The target is a LAMTOR2-like protein from Eumetazoa, a subunit of the Ragulator complex. The binding site spans a largely nonpolar helical surface, the exposed edge of a β-sheet and the loops beside them. All structures and outcomes here are computed, and none has been tested by experiment.

Target sequence: MLKPKVFAEMLSQANTGGVMSSMLLNNEGSLLAYSGSDVHKDKMITAAVSSNIWSAYEKGGKMAFHNEGLQYMFMDCQEGKVAVTKVSAALICIYAEETVGFGLLKLKLDTLAEHLKEPLSASMNQ

Starting binder, a 72-residue miniprotein: VRVREGNVEVELEVIPPLPASYRPYVRRFAREALPIVVRFLRELRRERGEEDDDEEYRVRIYPVLPPPGAHN

Here is the predicted structure of the unmutated complex.
């Protein structure tokens, strides 16, 4: 019974130190919550890319890589960096400036994942 | 592993590095990611009102696996 605004507040905690937006996606790649600038088009495109690449790994790559799921996925793009992790049945995606190190993005993902784990489990168990 | 389609190049580096026997699978995953990146770039440029251009675009992707034996 958690509202997108509550998740957006939790996501906003990551939007410091060069992080421009944070978002939460469901298993199907749909946007569940967002915090960041008003560039709605960028957040939809980022969500689609992150979800599609993660899904491609889980469908084919997982069996080839010790049957392990991904812990994180980082992308170094010309426009900035993307960092992704999975919590429960949802993806957390952070979009940041190119100058931000992946080490910081990992820490932000870990912190968000820890804070979102229980609310997400409650919301998705219905 | 590097793969390219037109002016778009994807370099994929798994962390931690995998044994050489996994190279074909890493390459296959990189080739699956490549069209997704190409579509992303075209949609981004369309949303900005820009036409496709011929400028090179590169992205490096780092899938991170759990440490070995972390959960068994």

Mutations are always in the binder. Each design is compared with the parent sequence, meaning the best one so far.

Binder Y22 hydrogen-bonds to target H66 and touches A64, while F40, on the same helix, lies against target I45 and V49. What does Y22->H/F40->N do?

Result: Predicted affinity holds steady, and the parent stays. H22 touches target H66 without the hydrogen bond, and N40 keeps the same neighbors. Neither original ring appears essential.

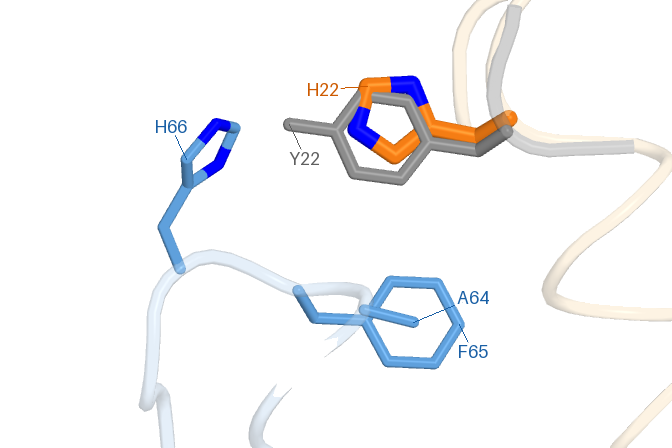
Y22->H beside target A64, F65 and H66, with the old side chain gray, the new one orange and the target blue. Here and below, any dashes link polar atoms that lie close in one sampled model; a bond that most other predictions lack is treated as absent in the text.

Binder E43 grazes target I45, and V59, in the strand that pairs with the target's sheet, rests on target C77. How does E43->D/V59->I compare?

Result: It ranks about level and is not kept. D43 has no stable contact, while I59 reaches target M75 as well as C77. The extra carbon seems to fit without adding much.

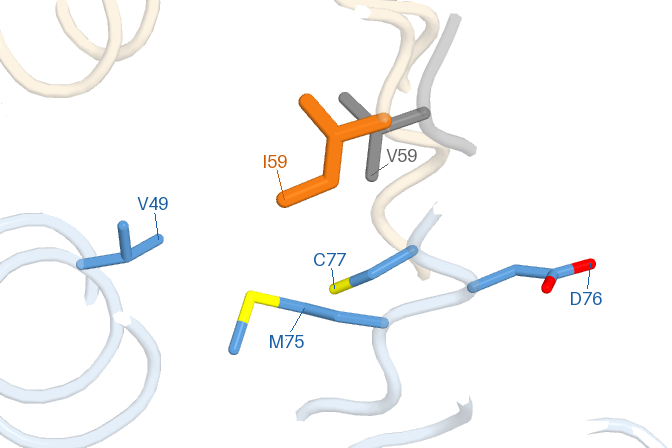
V59->I with target V49, M75, D76 and C77.

Binder Y25 contacts target A64, A33 brushes target I53, and I61 sits against target M73 and M75. What follows from Y25->F/A33->Y/I61->T?

Result: The design is expected to be a weaker binder. F25 hardly reaches target A64, Y33 meets target A56, and T61 trades the methionines for target Y57. Small, polar threonine probably suits that greasy patch poorly, though the other mutations may share the blame.

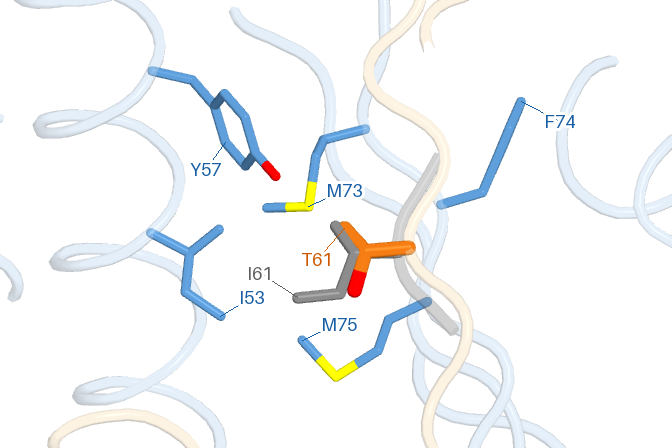
I61->T with target I53, Y57, M73, F74 and M75.

Binder V59 rests on target C77, and P66 skims the target around E68, G69 and Q71. What is the effect of V59->Q/P66->S?

Result: Predicted affinity falls. S66 hydrogen-bonds to target G69, but Q59 makes only glancing contact, and the hydrogen bonds from binder Y57 and R58 to target E79 and Q78 vanish. A polar side chain at 59 may loosen this end of the strand.

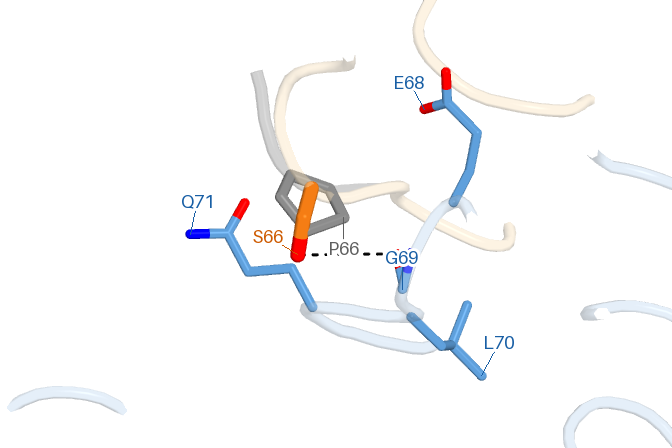
P66->S near target E68, G69, L70 and Q71.

Binder Y25 lies on target A64, and P63, in the pairing strand, only grazes target L70, Y72 and M73. How does Y25->H/P63->L fare?

Result: It ranks higher and becomes the parent sequence. H25 keeps the contact with target A64, while L63 settles against target Y57, L70 and M73. Leucine plausibly fills a nonpolar space that proline could not and suits a strand better, although neither mutation is tested alone.

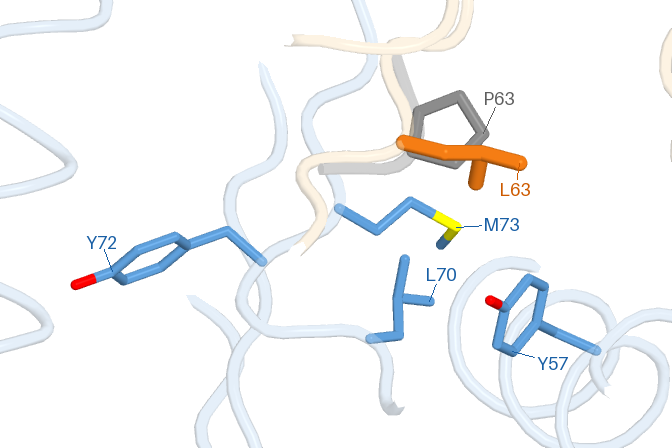
P63->L among target Y57, L70, Y72 and M73.

Binder V14 lightly touches target F65, as P67 does target Q71. What happens with V14->R/P67->T?

Result: The pair is predicted to diminish binding. R14 lies on target F65 and forms a salt bridge with E68, whereas T67 loses touch with the target. An exposed salt bridge may be worth little, and replacing proline may slacken the loop.

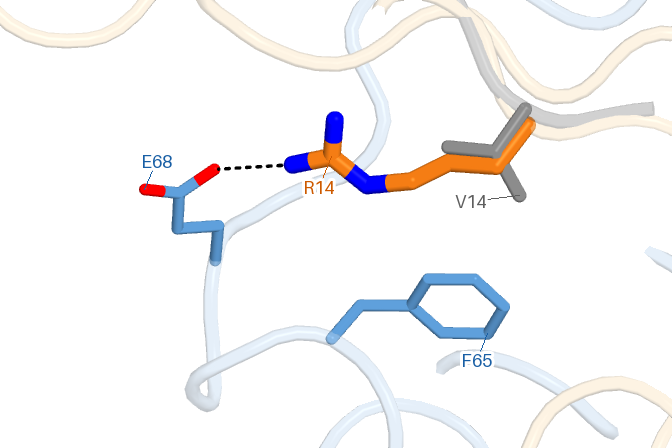
V14->R with target F65 and E68.

Binder E13 makes no lasting contact, Y57 touches target Q78 and hydrogen-bonds to E79, and Y62 covers target F74 and F102. Where does E13->R/Y57->R/Y62->N rank?

Result: It roughly ties with the parent, which is retained. R13 stays out of contact, and R57 forms a salt bridge with target E79. N62 gives up the aromatic packing but keeps the backbone pairing with target F74, which may matter more.

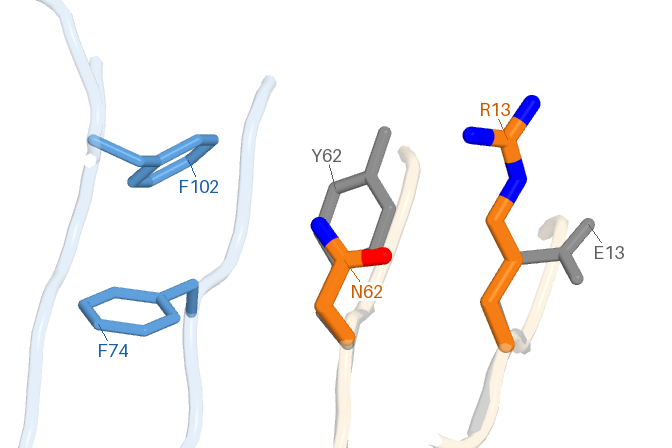
Y62->N and E13->R, with target F74 and F102.

Binder F29 lies across target I53, A56 and Y57, and L44 now touches target D42. What comes of F29->E/L44->E?

Result: Predicted affinity is about unchanged, so neither is adopted. E29 keeps only target Y57, and E44 sits near the like charges of target D42 and E79. Binder H25 gains contact with target F65, perhaps offsetting these costs.

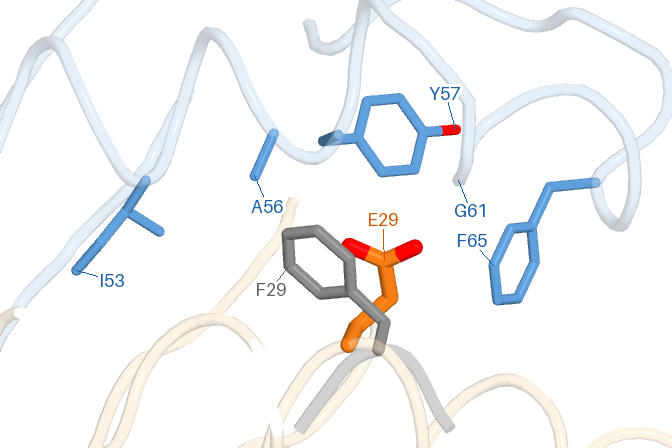
F29->E with target I53, A56, Y57, G61 and F65.

Binder V26 contacts target F65, while F29 and L44 sit as just described. How does V26->I/F29->E/L44->E do?

Result: The ranking hardly moves, and the parent stands. I26 stays on target F65, E29 skims target Y57, G61 and F65, and E44 has no steady partner. Set beside the previous design, isoleucine at 26 makes little apparent difference.

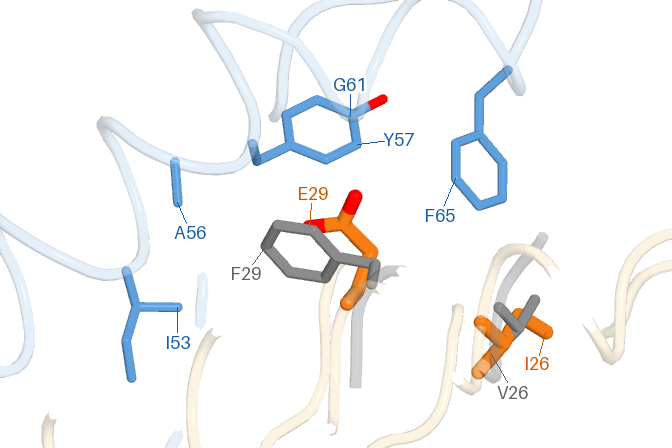
F29->E and V26->I, with target I53, A56, Y57, G61 and F65.

Binder F29 covers target I53, A56 and Y57, E32 brushes target A56, and P35 has no regular contact. What does F29->E/E32->I/P35->R bring?

Result: This combination is predicted to boost binding and becomes the parent sequence. E29 and H25 now both meet target F65, I32 only brushes target A56, and R35 makes no stable contact. The contacts explain little, since earlier E29 designs only tied. Removing a proline from within the helix may steady it, but that is an inference.

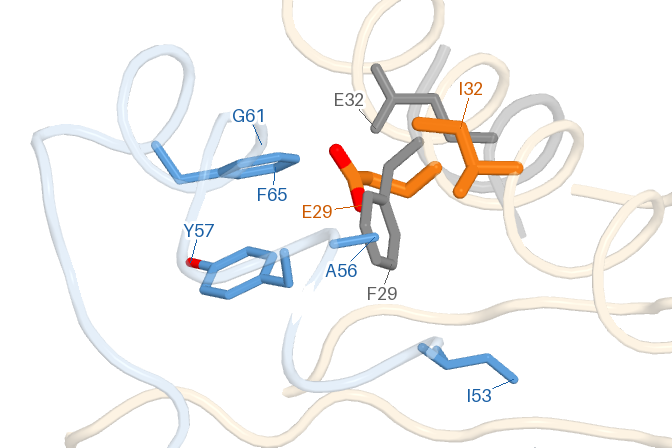
F29->E and E32->I, with target I53, A56, Y57, G61 and F65.

Binder L18, in a loop, touches target F65, and L44 now leans on target I45. What about L18->M/L44->E?

Result: Similar binding is expected, and the parent is kept. M18 preserves the contact with target F65, while E44 just grazes target D42. Position 44 seems to contribute little packing.

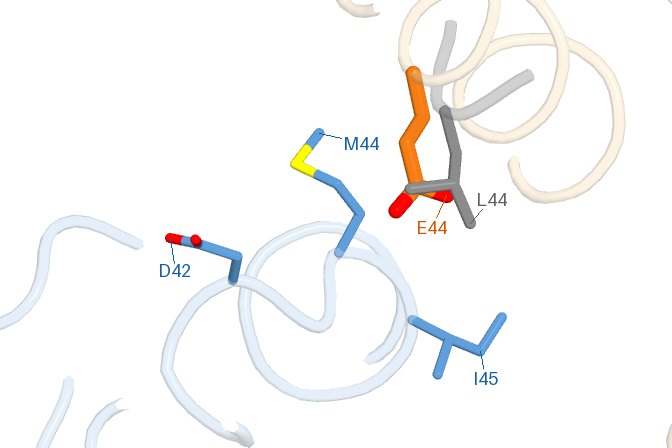
L44->E near target D42, M44 and I45.

Binder L18 and V26 both contact target F65, and R28 skims target G61. How does L18->M/V26->I/R28->A compare?

Result: Predicted affinity stays much the same, leaving the parent in place. M18 and I26 both hold target F65, and A28 is out of contact. That ring apparently accepts several nonpolar partners, and the arginine looks dispensable.

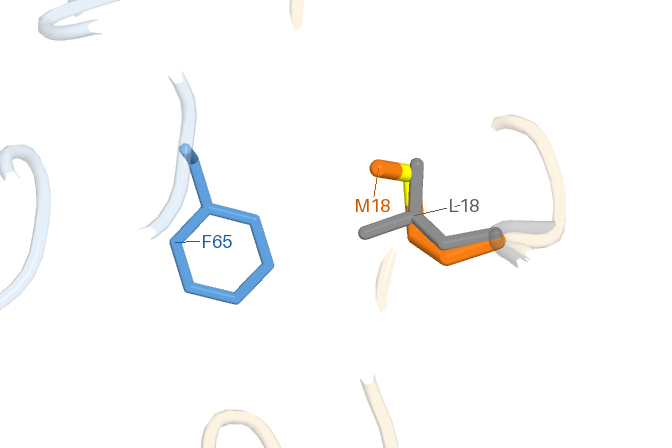
L18->M beside target F65.

Binder E29 touches target F65, F40 spans target I45, A48 and V49, and R48 forms a salt bridge with target D42. What does E29->K/F40->Y/R48->T do?

Result: The design ranks lower. K29 reaches target Y57 and F65, but Y40 loses target I45, T48 loses the salt bridge, and binder H25 leaves target F65. As asparagine was tolerated at 40, the charge changes at 29 and 48 may be the likelier causes.

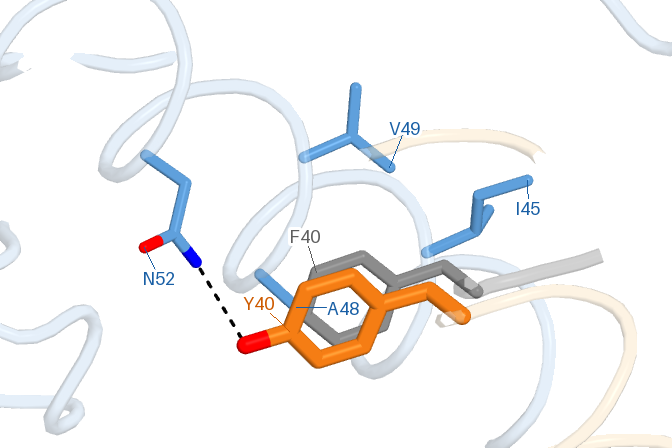
F40->Y with target I45, A48, V49 and N52.

Binder R23 has no steady partner, and V26 lies on target F65. What is the outcome of R23->E/V26->I?

Result: The two designs rank about equally, so the parent continues. I26 keeps the contact with target F65, and E23 stays clear of the interface, probably why its reversed charge is tolerated.

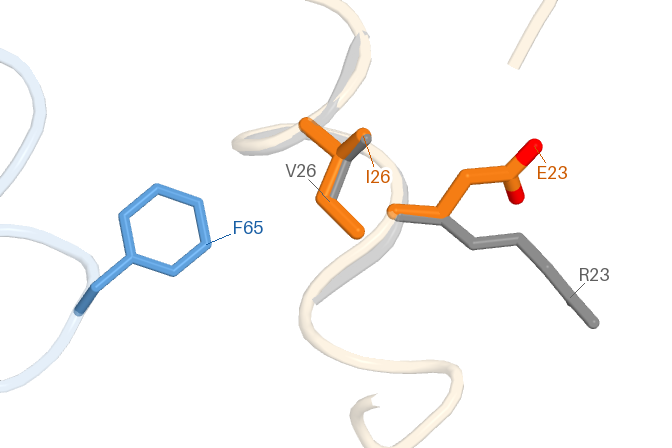
V26->I and R23->E, with target F65.

Binder E29 meets target F65, and Y57 hydrogen-bonds to target E79. V64 pairs through its backbone with target Q71 and Y72 and touches Y72 and F74. How does E29->L/Y57->R/V64->I fare?

Result: A weaker binder is expected. I64 keeps valine's contacts, but L29 shifts to target A56 and Y57, and R57 merely grazes target Q78. This time the arginine forms no salt bridge to replace tyrosine's hold on target E79, which may contribute.

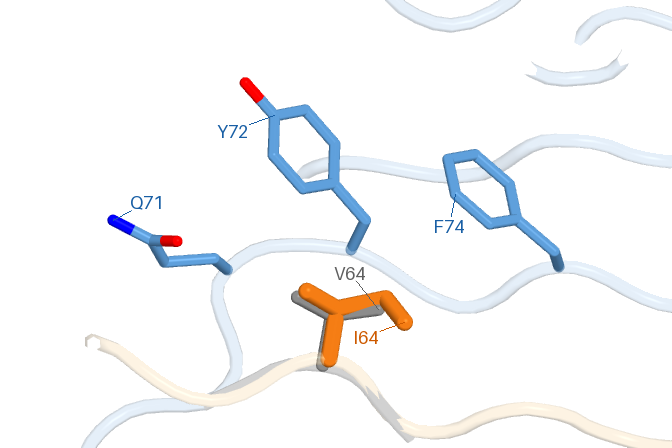
V64->I with target Q71, Y72 and F74.

Binder V59 rests on target C77, and Y62 on target F74 and F102. What follows from V59->I/Y62->F?

Result: Predicted affinity neither rises nor falls appreciably, and the parent remains. I59 again adds target M75, and F62 keeps both the packing and the backbone pairing. The tyrosine hydroxyl appears unnecessary.

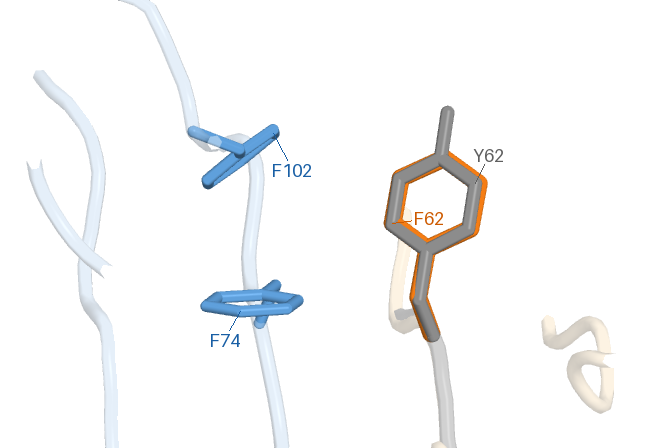
Y62->F with target F74 and F102.

Binder Y22 lies on target F65 and hydrogen-bonds to H66, E29 touches target F65, and L65 skims target Y57 and the loop from F65 onward. Where does Y22->F/E29->K/L65->F land?

Result: Predicted affinity drops. The new phenylalanine at 65 nestles against target F65, H66, G69 and L70, and K29 contacts target Y57 and F65. However, F22 loses its hold on target H66, and binder H25 leaves target A64. The bulky ring may rearrange this corner, although K29 also appeared in an earlier losing design.

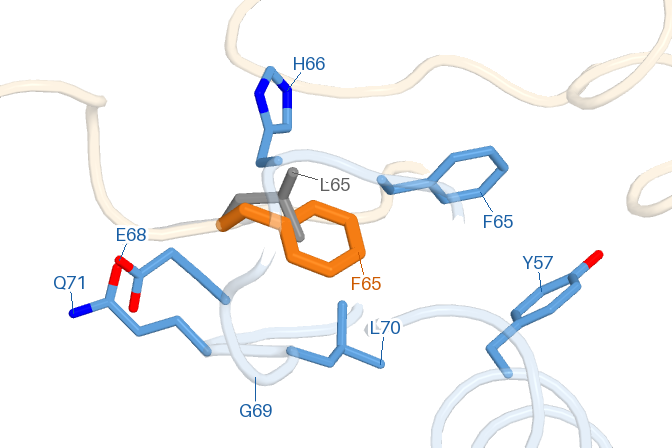
L65->F with target Y57, F65, H66, E68, G69, L70 and Q71.

The best design overall carries Y25->H/F29->E/E32->I/P35->R/P63->L. It ranks far higher than the start, and its interface is predicted with confidence.

Final sequence: VRVREGNVEVELEVIPPLPASYRPHVRREARIALRIVVRFLRELRRERGEEDDDEEYRVRIYLVLPPPGAHN

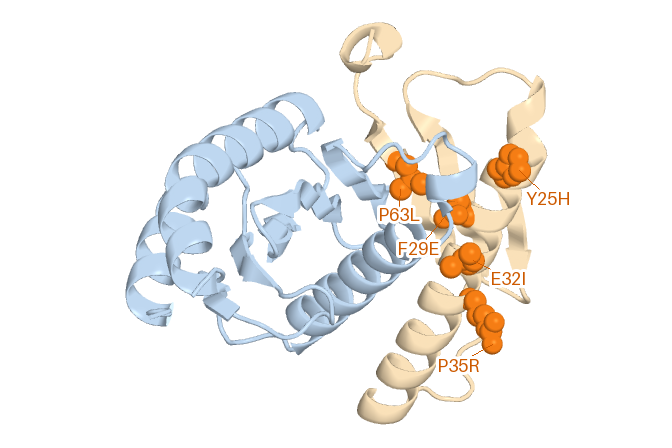
The final complex, with the target pale blue, the binder pale orange and the mutated side chains as orange spheres.

The predictions favor a binder whose strand, from 58 to 64, hydrogen-bonds through its backbone to the target's edge from Q71 to Q78. Nonpolar side chains suit this strand: valine or isoleucine at 59 on target C77, isoleucine at 61 on M73 and M75, leucine at 63 on L70 and M73, and valine at 64 on Y72 and F74. Position 62 is more forgiving.

On the helix, binder A33, I36 and F40 cover the target surface from I45 to I53, while L18, Y22, H25, V26 and E29 surround target F65. At the rim, the favored design has binder R48 paired with target D42, and Y57 with target E79.

The predictions argue against polar side chains at 59 or 61, lysine or leucine in place of E29, and replacing the loop prolines at 66 and 67, while favoring the design without prolines at 35 and 63. Each of these changes came with other mutations, so none is established alone.